# Designing a minibinder against thioredoxin peroxidase

The target is thioredoxin peroxidase from Enterobacteriaceae, or possibly one domain of it: MVLVTRQAPDFTAAAVLGNGEIVEKFNFKQHTNGKPTVLFFWPMDFTFVCPSELIAFDKRYEEFQKRGVEVVGVSFDSEFVHNAWRNTPVDQGGIGPVKYAMVADIKREIQKAYGIEHPDEGVALRGSFLIDANAWYATRWLTTCRWP

The starting design is a 93-residue minibinder: DYLFYMISIILFMILNPDADLDVDGEKVIKDGDNVRVFVYDKNAGRSMVFNFEYDDDDGKYEIRVYRYDDDKGKYLDEDDYYEMIMEYDKDDQ

Folding the sequences together gives this model.
């Protein structure tokens, strides 16, 4: 039996790159250039109650990089809001200058294409996708924590 | 498969920042449908074992992470594990 696997949806949107440059036309497929990619989503910038997964991704960025894995983050916020968040100190609710690109899904087309939009709120759910070198839609993580 | 294990370990550390796993020195043991990845935790001074099990019924990987007693060659506590669930998008989902 041959299973038909899905191609990861391509997209073009504004973004702020890891070096701080704002680009108007960030194309996902072009940016990742055939590398496996972790694409992760969060609901909204500047939420003070959110755990800072974005900071944790940044702390581990080099582990992805040395394995040839790109890291790309997405929320519906504009590239200007992403940039402001990157320029806000962590102790004031910011994330600092994270090393991965942050994509502005203003039209919500990316979160819809990946099926990760909250049904009522118009924001992405928290989640990550591993996209392999063939741009295949590999998996979606949902985590539960159970330590004593 | 190897990259998937490594990315899962890195994601575990993102969710569990007290852990500092040596992802360059891991050991993979395959036993049928079960894969165990042994990785040393530099902060704890002991290994963890990532047990990857695919559930055919649900189309999901269940990942259980155990603390490991390297000297005795067994889990520190078989009932004390962290669980990660990976949804596997098979068809039109």
């Amino acid at each position: 039996m041959v299973l038909v696997t899905r191609q990861a949806p391509d997209f073009t949107a504004a973004a702020v790159l890891g070096n701080g440059e704002i680009v108007e036309k960030f194309n996902f497929k072009q940016h990742t250039n055939g590398k496996p990619t972790v694409l992760f989503f969060w609901p909204m910038d500047f939420t003070f109650v959110c755990p800072s997964e974005l900071i944790a991704f940044d702390k581990r960025y080099e582990e992805f990089q040395k394995r040839g894995v790109e890291v790309v983050g997405v929320s519906f916020d504009s590239e200007f809001v992403h940039n402001a968040w990157r320029n806000t100190p962590v102790d004031q609710g910011g994330i600092g200058p994270v090393k991965y690109a942050m994509v502005a899904d203003i039209k919500r087309e990316i979160q819809k294409a990946y099926g990760i939009e909250h049904p009522d709120e118009g924001v992405a759910l928290r989640g990550s996708f591993l996209i392999d070198a063939n741009a295949w839609y590999a998996t979606r993580w949902l985590t539960t924590c159970r330590w004593p | 498969d190897y990259l998937f294990y490594m990315i899962s370990i890195i994601l575990f550390m993102i969710l569990n920042p007290d852990a500092d796993l040596d992802v360059d020195g891991e050991k993979v043991i395959k036993d049928g449908d079960n894969v165990r990845v042994f990785v040393y935790d530099k902060n704890a001074g002991r290994s963890m074992v990532f047990n990857f099990e695919y559930d055919d019924d649900d189309g999901k990987y269940e990942i259980r992470v155990y603390r490991y007693d390297d000297d005795k060659g067994k889990y520190l506590d078989e009932d004390d594990y962290y669980e990660m669930i990976m949804e596997y998008d098979k068809d039109d989902q």

The binder's first helix lies on a hydrophobic target patch that includes Val38, Phe57, Phe64, Val69 and Leu130, bordered by Arg60, Glu63, Lys66 and Arg67. Its last strand runs beside target Thr139 to Trp141, and its tail reaches target Arg6.

These structures and binding effects are model predictions, so experiments could tell a different story. Every mutation is in the binder, and each mutant is built on and compared with the current lead, the best design so far.

## The tail, strand and helix

Problem: What do Asn16Gly, Glu83Lys and Asp92Phe do together?

Solution: Computed binding falls sharply. Originally, binder Asn16 hydrogen-bonds to target Trp147, Asp92 forms a salt bridge with target Arg6, and Glu83 makes only glancing contact. Glycine and phenylalanine cannot supply those polar side-chain interactions, but the mutant cannot be placed reliably, leaving the cause uncertain.

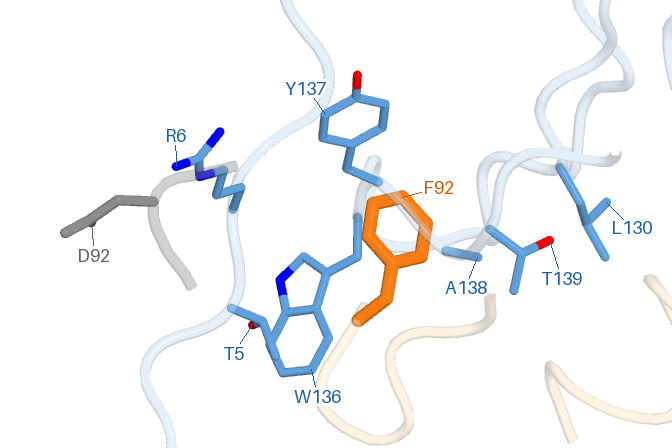
Asp92Phe is overlaid on the earlier pose near target Arg6 and Trp136, with the old side chain gray, the new one orange and target residues blue. Each close-up shows one of several predicted models, with close polar atoms joined by dashes; a bond that most other predictions lack is treated as absent in the text.

Problem: How does the pair Leu3Ile and Met84Gln fare?

Solution: It is predicted to be neutral and is not kept. Binder residue 3 stays hydrophobic and against target Val69, trading Pro36 for Arg67. Binder residue 84 moves from target Thr143 to Trp141. New packing farther along the strand may offset a lost backbone hydrogen bond to target Arg140.

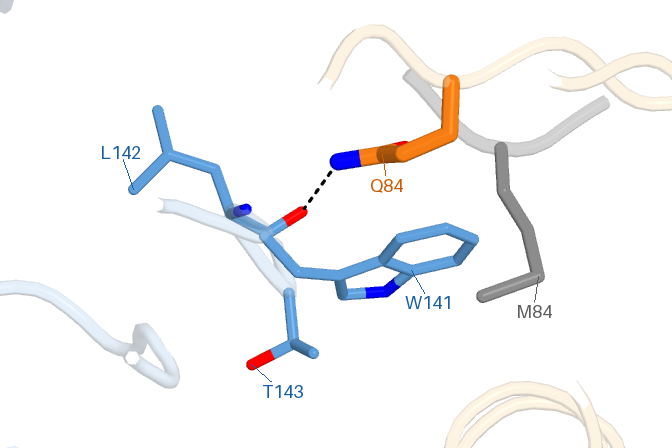
Met84Gln is shown with target Trp141, Leu142 and Thr143.

Problem: What happens with Ile14Tyr, Arg67Asn and Tyr82Glu?

Solution: The combination is predicted to be strongly deleterious. In the current lead, Ile14 nestles among target Ala56, Phe57, Arg60 and Phe64, while binder Arg67 and Tyr82 lean on target Trp147. Tyrosine may crowd the first site, and smaller polar residues may uncover the second, but there is no trustworthy pose to check.

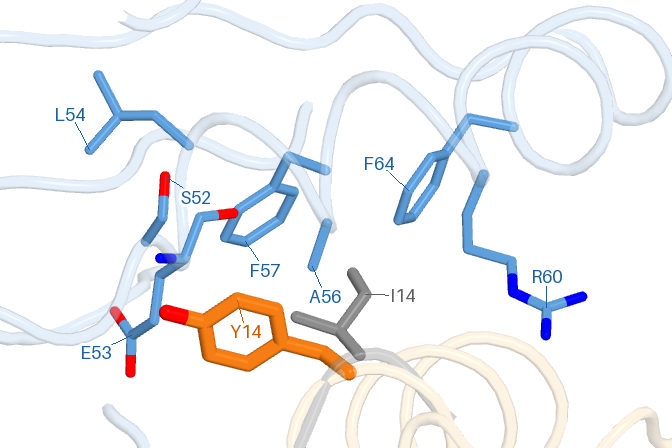
Ile14Tyr is overlaid on the earlier pose beside target Ala56, Phe57, Arg60 and Phe64.

Problem: What is the effect of Leu3Ala with Gln93Met?

Solution: Computed binding drops steeply, so the starting design remains the current lead. Binder Leu3 covers target Pro36 and Val69, and Gln93 makes a backbone hydrogen bond with target Arg6. Alanine may be too short to replace leucine, although the mutant's placement is uncertain and either mutation could be responsible.

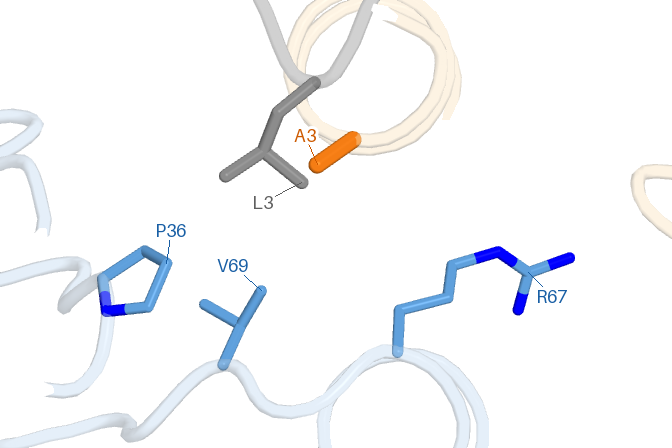
Leu3Ala appears with target Pro36, Arg67 and Val69.

Problem: How do Met6Glu, Ile10Leu and Tyr88Lys perform?

Solution: Computed binding goes up, and this mutant becomes the current lead. Where binder Met6 only brushes target Arg67, Glu6 packs against it and forms a salt bridge. Binder Leu10 retains target Glu63 and Phe64 but leaves Arg60, and Lys88 gives up target Thr139 to graze Val4. The new charge pair is a plausible cause, though it is never tested alone.

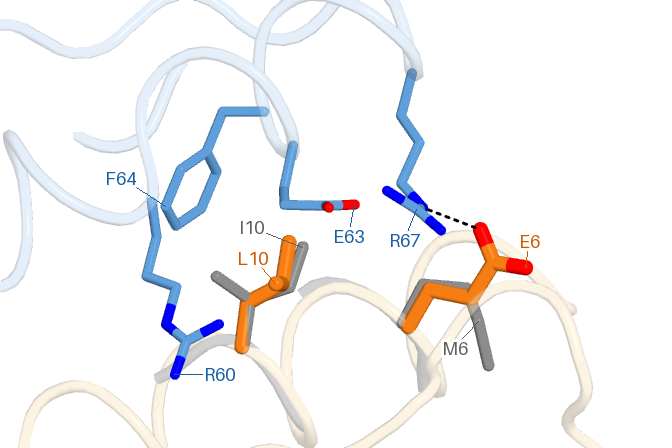
Ile10Leu and Met6Glu are shown with target Arg60, Glu63, Phe64 and Arg67.

## The binder's strands and the hydrophobic patch

Problem: What follows from Glu83Asp, Met86Arg and Lys88Glu?

Solution: They are predicted to be deleterious. All three positions start with faint contacts, and only binder Arg86 still grazes the target, at Ala138. The binder shifts, and its Arg67 leaves target Trp147. Rearranging the strand's charges may therefore disturb packing elsewhere.

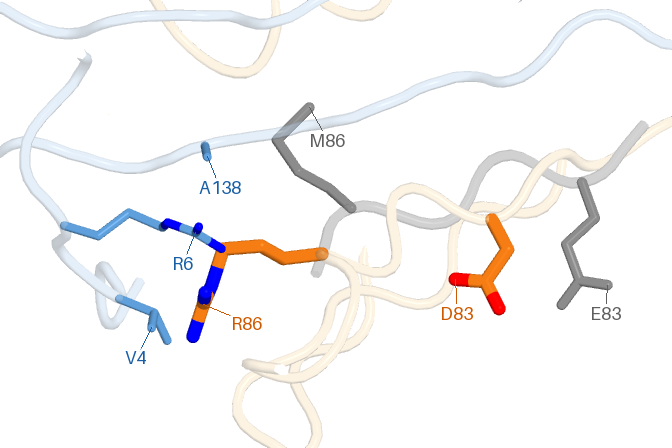
Met86Arg and Glu83Asp are shown with target Val4, Arg6 and Ala138, with the old binder overlaid on the new pose.

Problem: What do Val35Ala and Glu62Arg do?

Solution: Computed binding holds steady, and neither is kept. Both positions lack a persistent target contact before and after. Binder Gln93 gains a backbone hydrogen bond with target Arg6, without evident benefit.

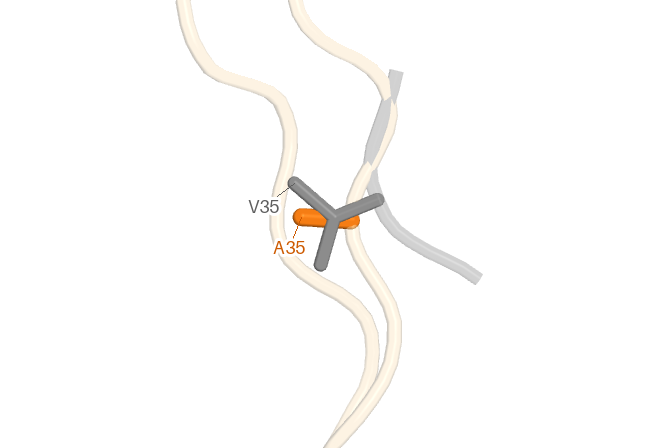
Val35Ala is shown with no target residue close enough to draw.

Problem: How does Ile7Val fare?

Solution: The prediction is neutral, and Ile7 stays. Isoleucine touches target Phe64, Val69 and Leu130, whereas valine touches Leu130 and Trp141. The patch seems to accept either branched hydrophobic side chain.

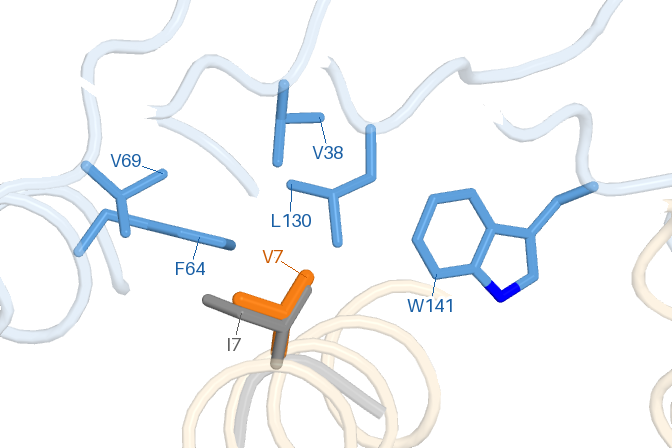
Ile7Val sits among target Val38, Phe64, Val69, Leu130 and Trp141.

Problem: What comes of Met86Phe?

Solution: Computed binding is essentially unchanged, so Met86 stays. The methionine skims target Arg140 and Trp141, while the ring rests on Ala138. Binder Phe4 and Asp89 also gain packing on target Leu130 and Arg6, respectively, a reminder that added contact need not improve predicted binding.

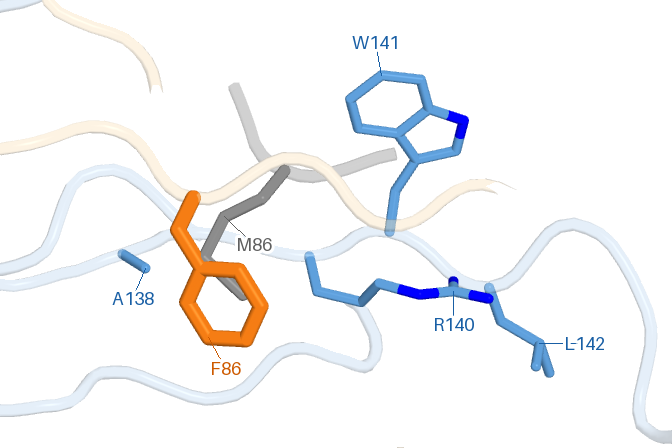
Met86Phe is drawn with target Ala138, Arg140, Trp141 and Leu142.

## The charged rim and the target's terminal loop

Problem: What happens with Asp24Tyr and Asp80Arg?

Solution: Computed binding goes down. Binder Asp24 forms salt bridges with target Lys66 and Arg67, but tyrosine offers only a hydrogen bond to the latter. Binder residue 80 loses its light touch on target Trp147 and Pro148, and binder Asp20 parts from target Arg60. Removing acids probably weakens the match to this largely basic rim.

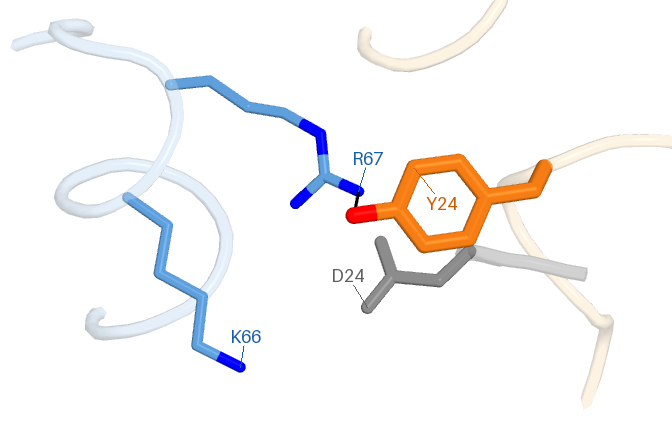
Asp24Tyr is shown beside target Lys66 and Arg67.

Problem: What is the effect of Leu15Lys with Ile85Glu?

Solution: The pair is predicted to be beneficial and joins the current lead. Binder Leu15 lies against target Glu53, and lysine preserves that packing while adding a salt bridge. Binder residue 85 remains peripheral, moving from target Trp141 and Leu142 toward Thr139 and Arg140. Giving the target's acid a partner is the likelier explanation, though Glu85 may contribute.

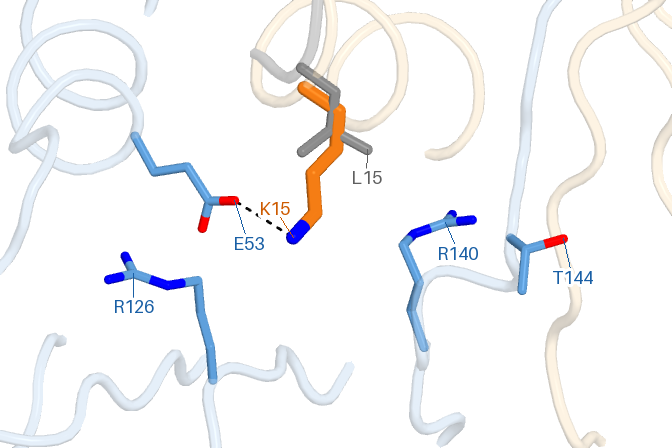
Leu15Lys appears with target Glu53, Arg126, Arg140 and Thr144.

Problem: How do Val23Glu and Tyr82Lys perform?

Solution: Computed binding goes down by a large margin. Binder Glu23 replaces valine's packing on target Arg67 with a salt bridge, but also approaches the like-charged target Glu63. Binder Lys82 still contacts target Cys145 and Trp147. The binder shifts, and its Ile14, Ala19 and Asp20 all lose their interactions with target Arg60. Repulsion and these losses may outweigh the new bridge.

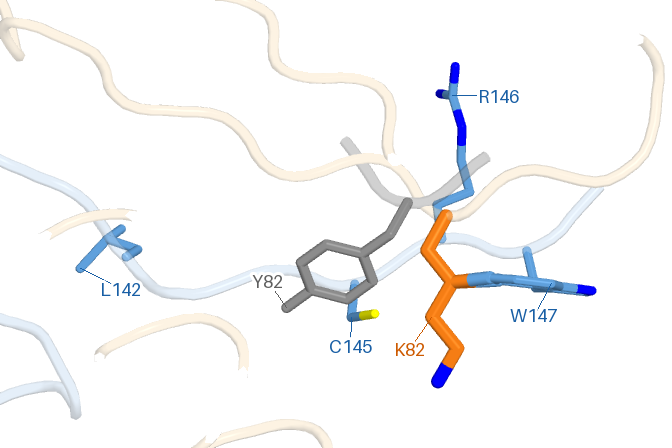
Tyr82Lys is shown with target Leu142, Cys145, Arg146 and Trp147.

Problem: What do Asp80Ser and Tyr82Phe do together?

Solution: They are predicted to be neutral and are not carried forward. Binder Asp80 contacts target Trp147 and Pro148, and Tyr82 contacts target Cys145 and Trp147. Neither replacement holds a lasting contact, suggesting that this particular packing is dispensable.

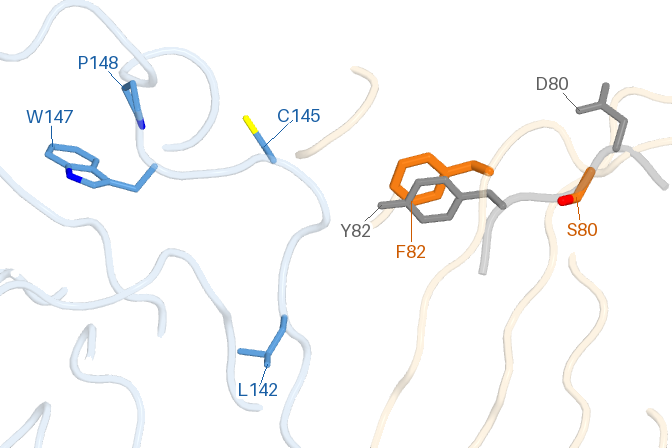
Tyr82Phe and Asp80Ser are drawn with target Leu142, Cys145, Trp147 and Pro148.

## The edges of the interface

Problem: How does Gly59Met fare?

Solution: Computed binding rises, making this the current lead. Neither glycine nor methionine engages the target consistently, so direct contacts do not explain the gain. Binder Leu11 does gain packing on target Val38. Methionine suits a strand better than flexible glycine and may help by steadying the fold.

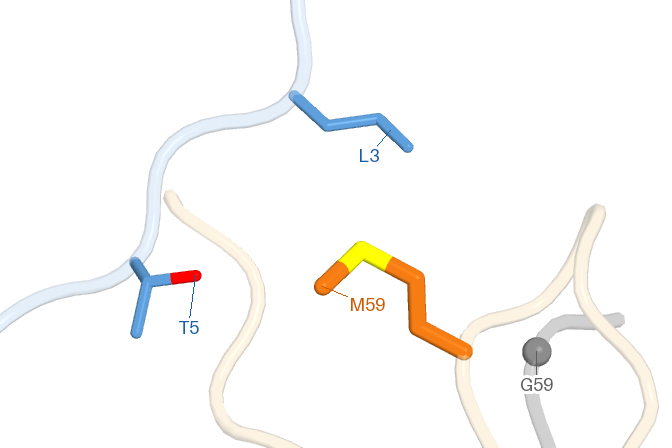
Gly59Met is shown with target Leu3 and Thr5.

Problem: What comes of Leu3Ser?

Solution: The mutation is predicted to be deleterious and is dropped. Binder Leu3 now rests on target Arg67, a contact serine does not hold. The binder shifts, and despite some new helix contacts, its Phe4 and Met86 leave target Leu130 and its Leu11 leaves target Val38. A sizeable hydrophobic residue may seat this end of the helix, consistent with the isoleucine and alanine mutants.

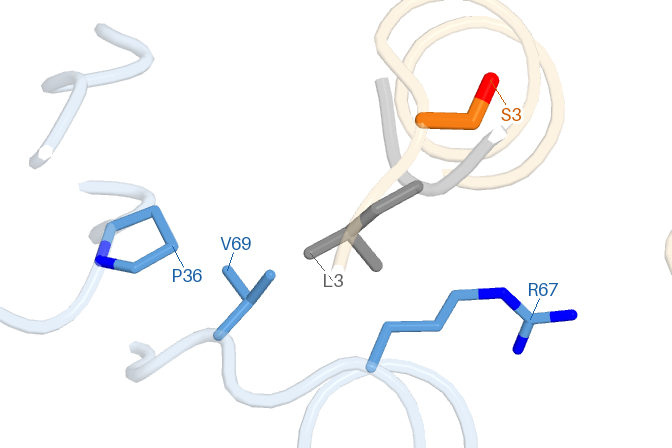
Leu3Ser appears with target Pro36, Arg67 and Val69.

## The whole interface

The best design carries Met6Glu, Ile10Leu, Leu15Lys, Gly59Met, Ile85Glu and Tyr88Lys, and its computed binding is far above the start's: DYLFYEISILLFMIKNPDADLDVDGEKVIKDGDNVRVFVYDKNAGRSMVFNFEYDDDDMKYEIRVYRYDDDKGKYLDEDDYYEMEMEKDKDDQ

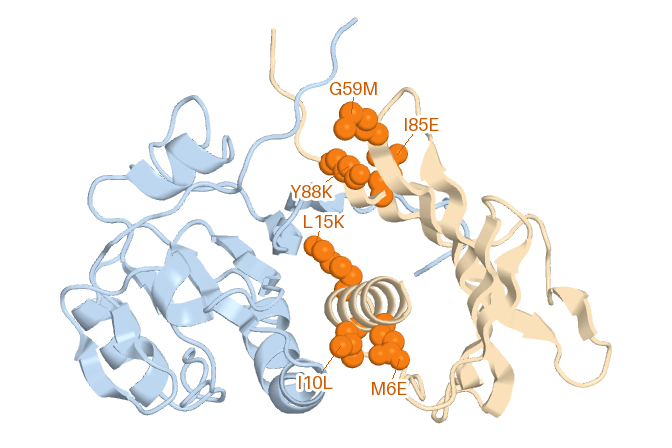
The final complex has the target in pale blue, the binder in pale orange and side chains that differ from the start as orange spheres.

The predictions favor a hydrophobic helix face at binder positions 3, 4, 7, 10, 11 and 14, with leucine or isoleucine at 3 and isoleucine or valine at 7. Around it they favor complementary charges: binder Glu6 with target Arg67, Lys15 with target Glu53, Asp20 with target Arg60, and Asp24 with target Lys66 and Arg67.

In the final model, binder residues 85, 87 and 89 pair through their backbones with target Arg140, Ala138 and Trp136. Binder position 86 accepts hydrophobic methionine or phenylalanine, and position 59 prefers methionine to glycine.

The predictions argue against a small residue at binder position 3. With less certainty, because the mutations come in groups, they also disfavor tyrosine at 14, a charge at 82 or 86, an acid at 23, and losing the acid at 24. A new salt bridge looks most useful when it leaves the binder seated and its polar contacts with target Arg60 intact.